The surface covered by this nanobody was a largely helical face of EsiB, a bacterial secretory immunoglobulin A-binding protein. It mixed leucines, prolines and aromatic rings with polar and charged side chains, several of them arginines.

EsiB sequence used: MQMPSDDSLARRIESLRFAAEDGHVESMFLLGTAYAQGKGVPRDDALAARWFHQAARKGHARARTSLAYLYSVGRGVRRDPVLAYVLLSQAVAEGDPLARDLIVRLRRCLTPQQLKEAEKRVAKQLAGTR

Starting nanobody (VHH): QVQLQESGGGLVQAGGSLRLSCAASERMGSNAVMGWFRQGPGKEREFAAAIIWSGGSTYYADSVKGRFTISRDNDKNTVYLQMNSLKPDDTAVYYCAAVELNIFGSVSDEYSYDYWGQGTQVTVSS

Here is the predicted structure of the unmutated complex.
Amino acid sequence: MQMPSDDSLARRIESLRFAAEDGHVESMFLLGTAYAQGKGVPRDDALAARWFHQAARKGHARARTSLAYLYSVGRGVRRDPVLAYVLLSQAVAEGDPLARDLIVRLRRCLTPQQLKEAEKRVAKQLAGTR
Amino acid sequence: QVQLQESGGGLVQAGGSLRLSCAASERMGSNAVMGWFRQGPGKEREFAAAIIWSGGSTYYADSVKGRFTISRDNDKNTVYLQMNSLKPDDTAVYYCAAVELNIFGSVSDEYSYDYWGQGTQVTVSS
């Protein structure tokens, strides 16, 4: 099979938009990835973050990981590595193996104060959700 | 450029087993994903299985869980798909695919994969 054409990608994006607007969580995530990469649409990191957020609210673990990455580097959102850590912790709890790898790398980039704040917020979150 | 070469397809009776192989032309990076998609007669191509190279995490379509096992050999840059308890509905061209998984990819979405093999036919007779 040949690589998808631009027309094929455009039709895929339209289908994803319809399904995502109809509440299909996997389509929300995939539409977010298309905007984050500029595949079939011009790249739009803010819109990617919004779609990832909607999918994450509905329990999509990889979408939460993707959103955390955007916060960690400040793409489409104001950079917030503490929030990124909190989001990655949630995605780890939801079973995303990529989040386990990324949280280790993000930890090395936090200052000691940022790490202390992030772990405090994670602990508070866990106490509140029990 | 990564090139993928599948082997191991063929004709098998229902209830039988086959093992597919896919060799990559270059060493896979730690974040690489290799997987298998299949396209049955008159059907759209669908995800079957994938493995993340570094941690060995595996993913399966519901239709193959418990019957198919994906594995890898780091030294040979090769993934295997062990297919057991084969059914006529498993008849398809099986494609190997690969990508360096970025944060925005999905292992089950064919549009996330950058490199594709040419496919190997599996036919399951009744």
């Amino acid at each position: 099979m040949q690589m998808p054409s631009d027309d094929s990608l455009a039709r895929r994006i339209e289908s994803l938009r319809f399904a995502a607007e109809d509440g299909h969580v996997e389509s929300m995530f995939l539409l977010g990835t298309a905007y984050a990469q500029g595949k079939g649409v011009p790249r739009d990191d803010a819109l990617a973050a919004r779609w990832f957020h909607q999918a994450a609210r509905k329990g999509h673990a990889r979408a939460r990981t993707s959103l955390a990455y955007l916060y960690s580097v400040g793409r489409g959102v104001r950079r917030d590595p503490v929030l990124a850590y909190v989001l990655l912790s949630q995605a780890v709890a939801e079973g995303d193996p990529l989040a386990r790898d990324l949280i280790v790398r993000l930890r090395r980039c936090l200052t000691p104060q940022q790490l202390k704040e992030a772990e405090k917020r994670v602990a508070k979150q866990l106490a509140g959700t029990r | 450029q990564v090139q993928l070469q599948e082997s191991g397809g063929g004709l098998v009776q229902a209830g039988g087993s086959l093992r597919l192989s896919c060799a990559a032309s270059e060493r896979m990076g730690s974040n690489a994903v290799m997987g298998w998609f299949r396209q049955g007669p008159g059907k759209e191509r669908e995800f079957a299985a994938a493995i993340i190279w570094s941690g060995g995490s595996t993913y399966y379509a519901d239709s193959v869980k418990g019957r198919f096992t994906i594995s890898r050999d780091n030294d040979k840059n090769t993934v295997y798909l062990q297919m057991n308890s084969l059914k006529p509905d498993d008849t398809a061209v099986y494609y190997c695919a690969a990508v360096e998984l970025n944060i925005f990819g999905s292992v089950s979405d064919e549009y996330s994969y950058d490199y594709w093999g040419q496919g190997t036919q599996v036919t399951v007779s009744s």

Residues were numbered sequentially along each chain, with no antibody scheme applied. All structures and binding outcomes were computed predictions, and none was measured.

At the start, the binder's CDR3 made most of the contacts. Its F104 sat among target T33, A36, Q37, F52, S66, Y69, L70 and R75, while the flanking backbones of I103 and G105 hydrogen-bonded to target S66 and R62, respectively. Further along the loop, D109 and Y111 both met target R12. Binder S57 in CDR2 rested on target P97, and framework R45 on target M1. A script chose the swaps, and each variant was built from and compared with the best design so far, the incumbent.

The first variant carried A32→G in CDR1, where the alanine had no steady contact with EsiB. As modeled, the swap appeared to leave binding about the same, and the starting design remained the incumbent. The glycine made no lasting contact either, so the lost methyl group probably mattered little to the interface.

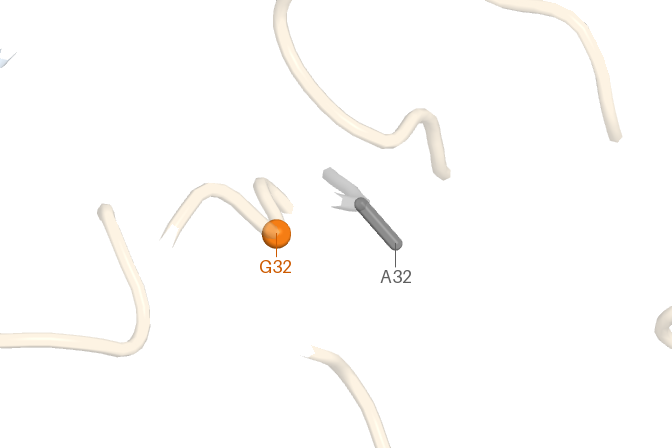
A32→G, with the old side chain in gray and the new in orange; target residues, blue in close-ups, were too distant to be drawn here. Dashes in these pictures mark polar contacts in a single prediction; a bond that most other predictions lack is treated as absent in the text.

Y111→I replaced the CDR3 tyrosine that lay against target P4, L9 and R12. Relative to the incumbent, predicted binding deteriorated sharply, and the tyrosine stayed. The variant could not be placed on EsiB with confidence, leaving no new contacts to read. A short, branched side chain plausibly could not reach across this patch as a flat ring did.

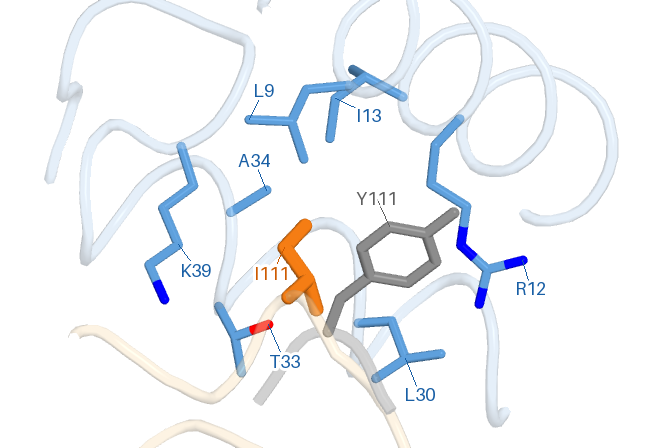
Y111→I beside target L9, R12, I13, L30, T33, A34 and K39.

The next variant combined S57→D, Y59→F, F104→L and Y111→K. In CDR2, S57 had touched target P97 and Y59 had grazed target R62 and P97; in CDR3, F104 had filled the pocket around target F52 and Y111 had covered target P4, L9 and R12. The set was a large predicted loss for binding and was discarded. No reliable pose emerged. Lysine near target R12 may have been repelled, and leucine offered the pocket less surface, but the swaps could not be judged separately.

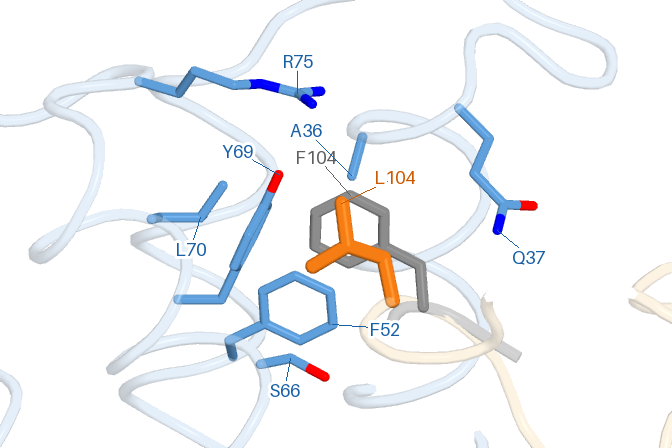
F104→L among target A36, Q37, F52, S66, Y69, L70 and R75.

S57→T came with E100→M. The serine had rested on target P97, while the CDR3 glutamate had no steady partner on EsiB. In the model, the pair appeared to enhance binding, and the variant became the incumbent. T57 still lay on target P97, and M100 stayed out of contact. Elsewhere, binder S30 gained a hydrogen bond to target R105, binder N31 met target L98, and a backbone hydrogen bond linked binder Y111 with target K39. Threonine's extra methyl may have suited the proline ring, or either swap may have resettled the loops.

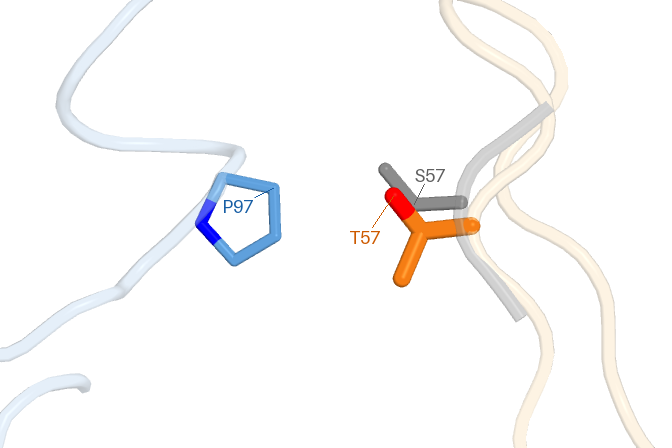
S57→T next to target P97.

Y59→F and S112→T followed, at a tyrosine that only brushed target P97 and a CDR3 serine with no stable contact. Against the incumbent, computed binding deteriorated, and neither was kept. F59 packed against target P97 and T112 made a backbone hydrogen bond with target K39. However, binder N31 left target L98, binder I52 left target P97, and binder N102 lost its backbone hydrogen bond with target R62. The local gains seemed to come at the expense of the wider fit.

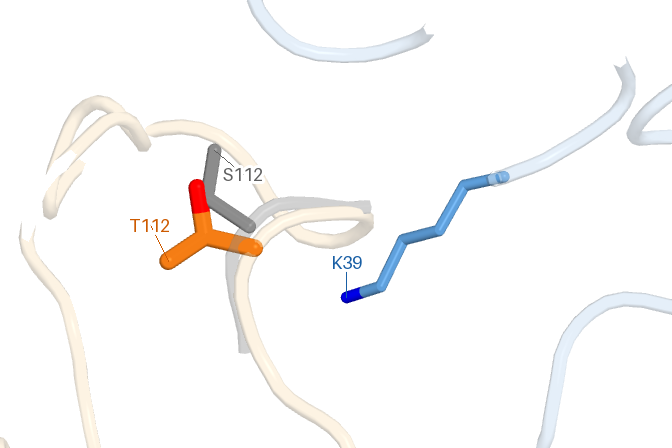
S112→T next to target K39.

D109→N and D114→V removed two negative charges from CDR3. D109 had formed a salt bridge with target R12 and touched target L30, and D114 had paired with target K39. Together the swaps were a heavy loss for predicted binding, so both aspartates stayed. The complex was too uncertain to inspect. Neutral side chains cannot form salt bridges, which was the likely cause, although the share of each bridge remained unknown.

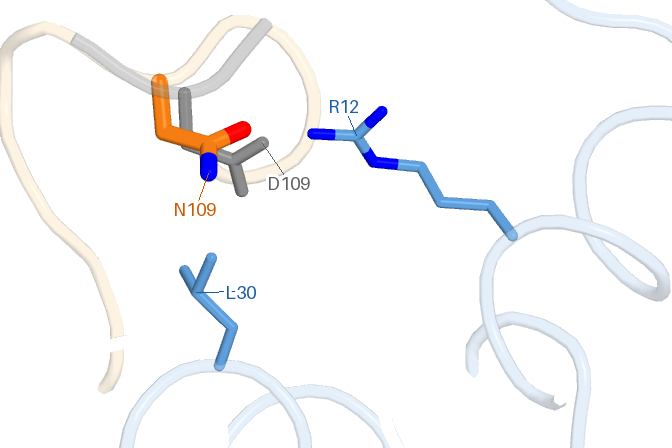
D109→N with target R12 and L30.

N102→A shortened a CDR3 residue whose link to target R62 was a backbone hydrogen bond. What was modeled here appeared to strengthen binding, and A102 was carried forward. The alanine only skimmed target R62 and L98. Binder I52 now reached target L98, which binder N31 no longer did; binder S54 hydrogen-bonded to target D101, and binder I103 touched target T65. A smaller side chain may have let the surrounding loops sit more comfortably.

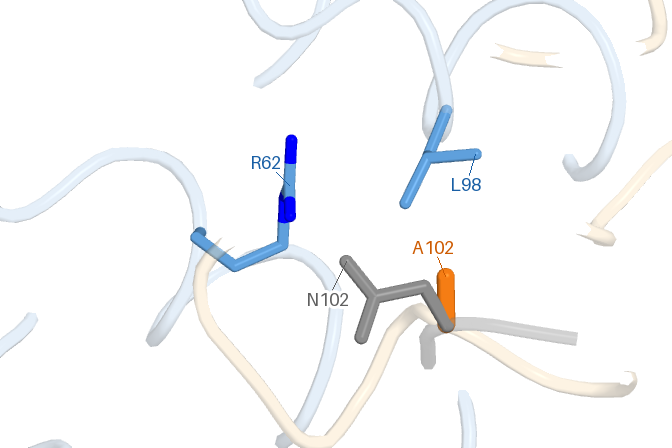
N102→A near target R62 and L98.

Y59→H changed the CDR2 tyrosine that lightly touched target R62 and P97. Relative to the incumbent, expected binding declined, and the swap was dropped. The histidine held no steady contact. Binder I103 gained packing on target S66, but binder F104 lost a backbone hydrogen bond with target Q37. The tyrosine may have helped position CDR3, though its own faint contacts did not explain the result.

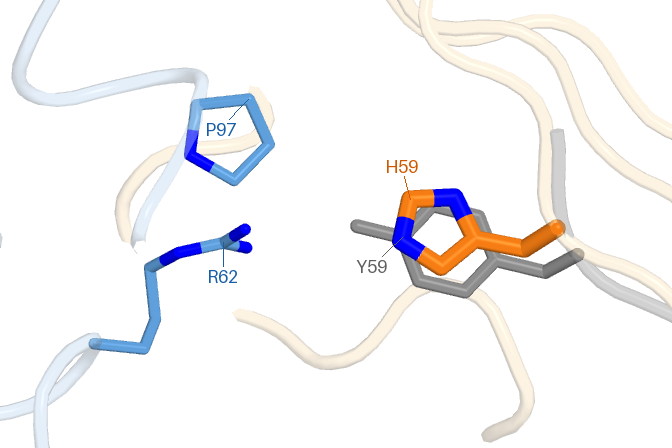
Y59→H near target R62 and P97.

L101→S put a small polar residue in place of a CDR3 leucine that leaned on target Y69. The swap was a predicted gain for binding and entered the incumbent. The serine had no lasting contact with EsiB, and binder I103 lost its packing on target T65 and L98. The contacts therefore did not account for the gain; a more relaxed loop shape was one possibility.

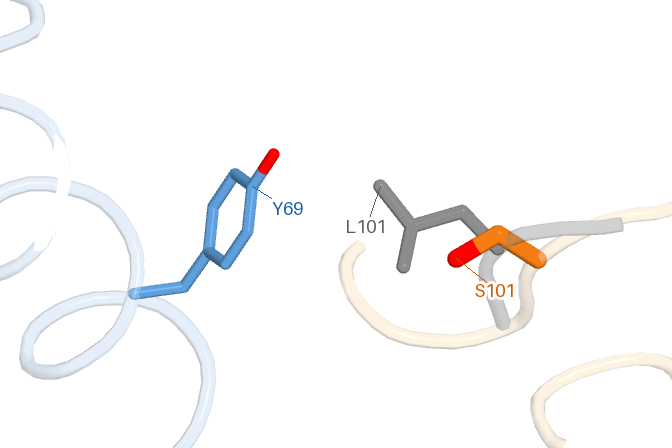
L101→S beside target Y69.

S54→N, A102→D, F104→Y and S112→Q were made together. Binder S54 had hydrogen-bonded to target D101, A102 had a backbone hydrogen bond with target R62, F104 had occupied its pocket, and S112 had grazed target K39. As modeled, the combination appeared to impair binding severely, and it was set aside. It yielded no trustworthy arrangement of the two proteins. A hydroxyl added inside the pocket or a charge placed near target L98 could each have been costly, but neither was isolated.

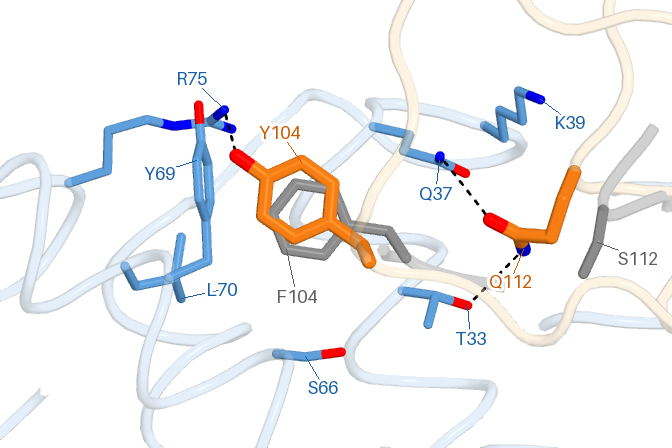
F104→Y and S112→Q with target T33, Q37, K39, S66, Y69, L70 and R75.

Another variant joined Y59→S, I103→N, Y111→R and Y113→F. Binder I103 had packed against target Y69 and L102, and binder Y111 against target L9 and R12, with hydrogen bonds to target S8 and K39. Binder Y59 had only brushed target R62 and P97, as Y113 had target K39. Compared with the incumbent, predicted binding fell steeply, and nothing was retained. With the pose unresolved, the suspects were a polar amide on a hydrophobic patch and an arginine facing target R12.

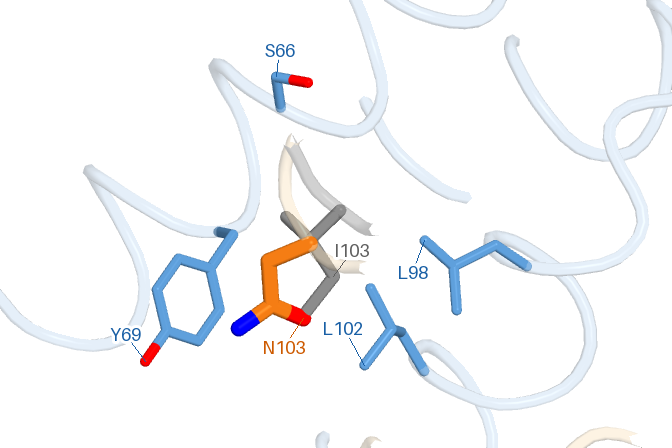
I103→N among target S66, Y69, L98 and L102.

V107→T altered a CDR3 valine that made no steady contact with EsiB. The swap was roughly binding-neutral in the prediction, and the incumbent kept its valine. The threonine likewise found no partner, suggesting that a similarly shaped side chain was tolerated at a position outside the contact surface.

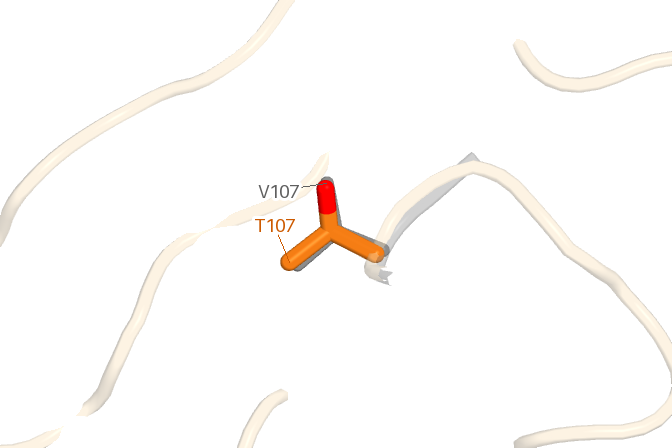
V107→T, with no target residue near enough to be drawn.

M28→I, N31→L and A32→G in CDR1 came with S54→G in CDR2. N31 had hydrogen-bonded to target R105 and S54 to target D101, while M28 and A32 had no stable contacts. In the model, this set appeared to enhance binding, and all four swaps passed into the incumbent. L31 spread across target L98, D101, L102 and R105, and binder S30 gained a hydrogen bond to target D101. I28, G32 and G54 made no steady contacts. Leucine meeting the target's leucines was the most visible explanation, but it was never tried alone.

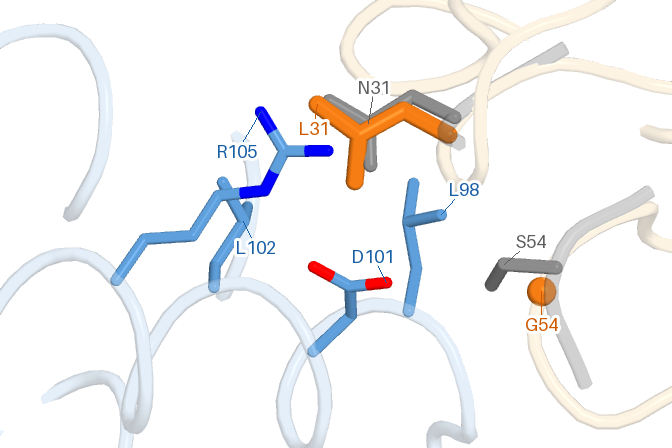
N31→L and S54→G with target L98, D101, L102 and R105.

A102→W and I103→L changed neighbors in CDR3. The alanine had skimmed target R62 and L98, and the isoleucine had lain against target Y69 and L102. Relative to the incumbent, computed binding deteriorated greatly, and the pair was rejected. W102 pressed on target R62, P97 and L98, while L103 kept target Y69 and the backbone bond with target S66 but lost target L102. Binder S30 parted from target D101, and binder I52 from target P97. The bulky indole may have displaced the other loops, or leucine's different branching may have fitted poorly.

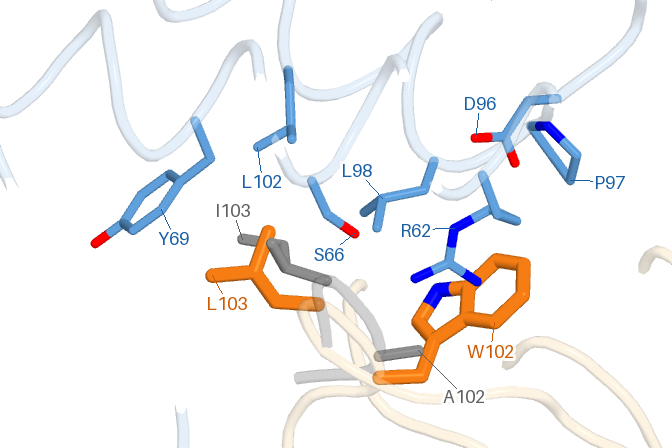
A102→W and I103→L with target R62, S66, Y69, D96, P97, L98 and L102.

A102→Y, on its own, enlarged the same alanine at the edge of target R62 and L98. It was a predicted loss for binding, and the alanine stayed. The tyrosine packed against both residues, made a backbone hydrogen bond with target R62 and hydrogen-bonded to the backbone of target L98. These added contacts did not explain the decline. Since alanine had also outperformed asparagine, the position seemed to favor a small side chain.

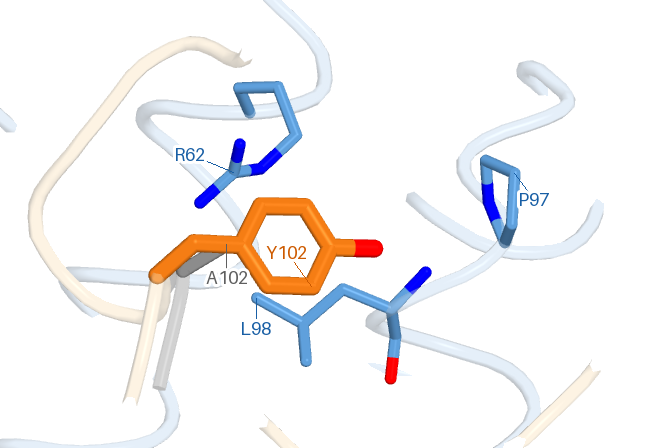
A102→Y near target R62, P97 and L98.

F104→L was then made alone, at the ring enclosed by target T33, A36, Q37, F52, S66, Y69, L70 and R75. As modeled, it appeared to impair binding, and the phenylalanine was kept. Leucine held most of the pocket and the backbone bond with target Q37, but no longer reached target T33 or R75. Binder S106 picked up target F29, whereas binder S30 lost target D101 and binder L31 lost target L102. The smaller side chain probably underfilled the site.

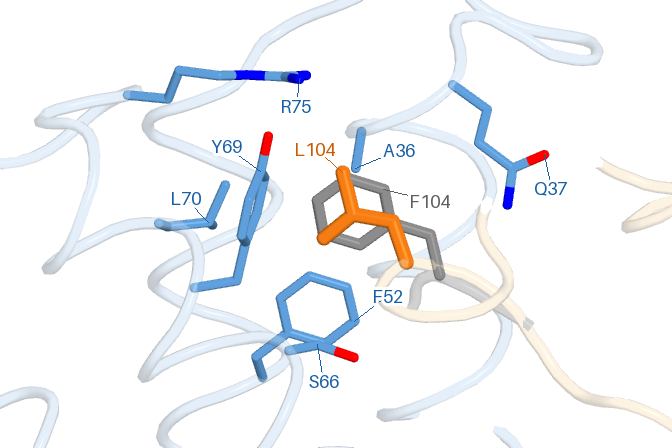
F104→L among target A36, Q37, F52, S66, Y69, L70 and R75.

I103→M replaced the isoleucine that touched target Y69 and L102 and made a backbone hydrogen bond with target S66. Against the incumbent, predicted binding dropped sharply, and the swap was not adopted. Methionine kept those contacts and added target T65 and L98. However, binder S30 lost its bond to target D101, and binder L31 came away from target D101 and L102. The longer, more flexible chain may have crowded CDR1 off a patch that the two loops shared.

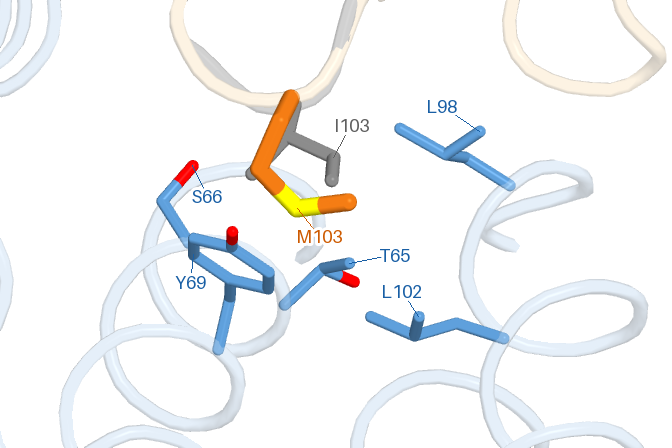
I103→M among target T65, S66, Y69, L98 and L102.

The best design overall was the incumbent carrying M28→I, N31→L, A32→G, S54→G, S57→T, E100→M, L101→S and N102→A. It was predicted to bind far better than the starting nanobody, and its interface was modeled with confidence.

Final nanobody: QVQLQESGGGLVQAGGSLRLSCAASERIGSLGVMGWFRQGPGKEREFAAAIIWGGGTTYYADSVKGRFTISRDNDKNTVYLQMNSLKPDDTAVYYCAAVMSAIFGSVSDEYSYDYWGQGTQVTVSS

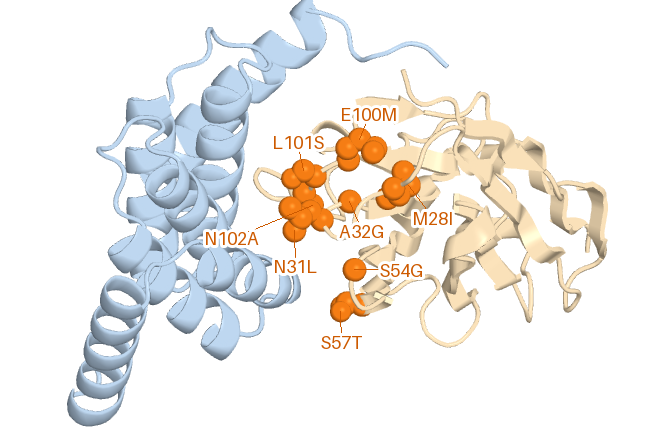
The whole final complex, with EsiB in pale blue, the nanobody in pale orange and the side chains that differ from the start as orange spheres.

The predictions favored a binder anchored through CDR3, with phenylalanine at 104 filling the pocket around target F52, Y69 and L70, and isoleucine at 103 against target Y69 and L102. Backbone hydrogen bonds tied this stretch to target Q37, R62 and S66. They also favored tyrosine at 111 over target P4, L9 and R12, and aspartates at 109 and 114, tested only as a pair, opposite target R12 and K39. Around that core, the best design placed leucine at 31 on target L98 and L102, serine at 30 in hydrogen bonds with target D101 and R105, and I52 and T57 on target P97, although their individual contributions were not isolated.

Small residues were preferred at binder 101 and 102, serine and alanine respectively, and no variant that replaced binder Y59 did as well as its incumbent. The changes to avoid, by these predictions, were bulk at 102, a reshaped side chain at 103, loss of the ring at 104 or 111, and neutralizing both aspartates. Extra contacts at a swapped residue were a poor guide to predicted binding, especially when neighboring loops lost theirs.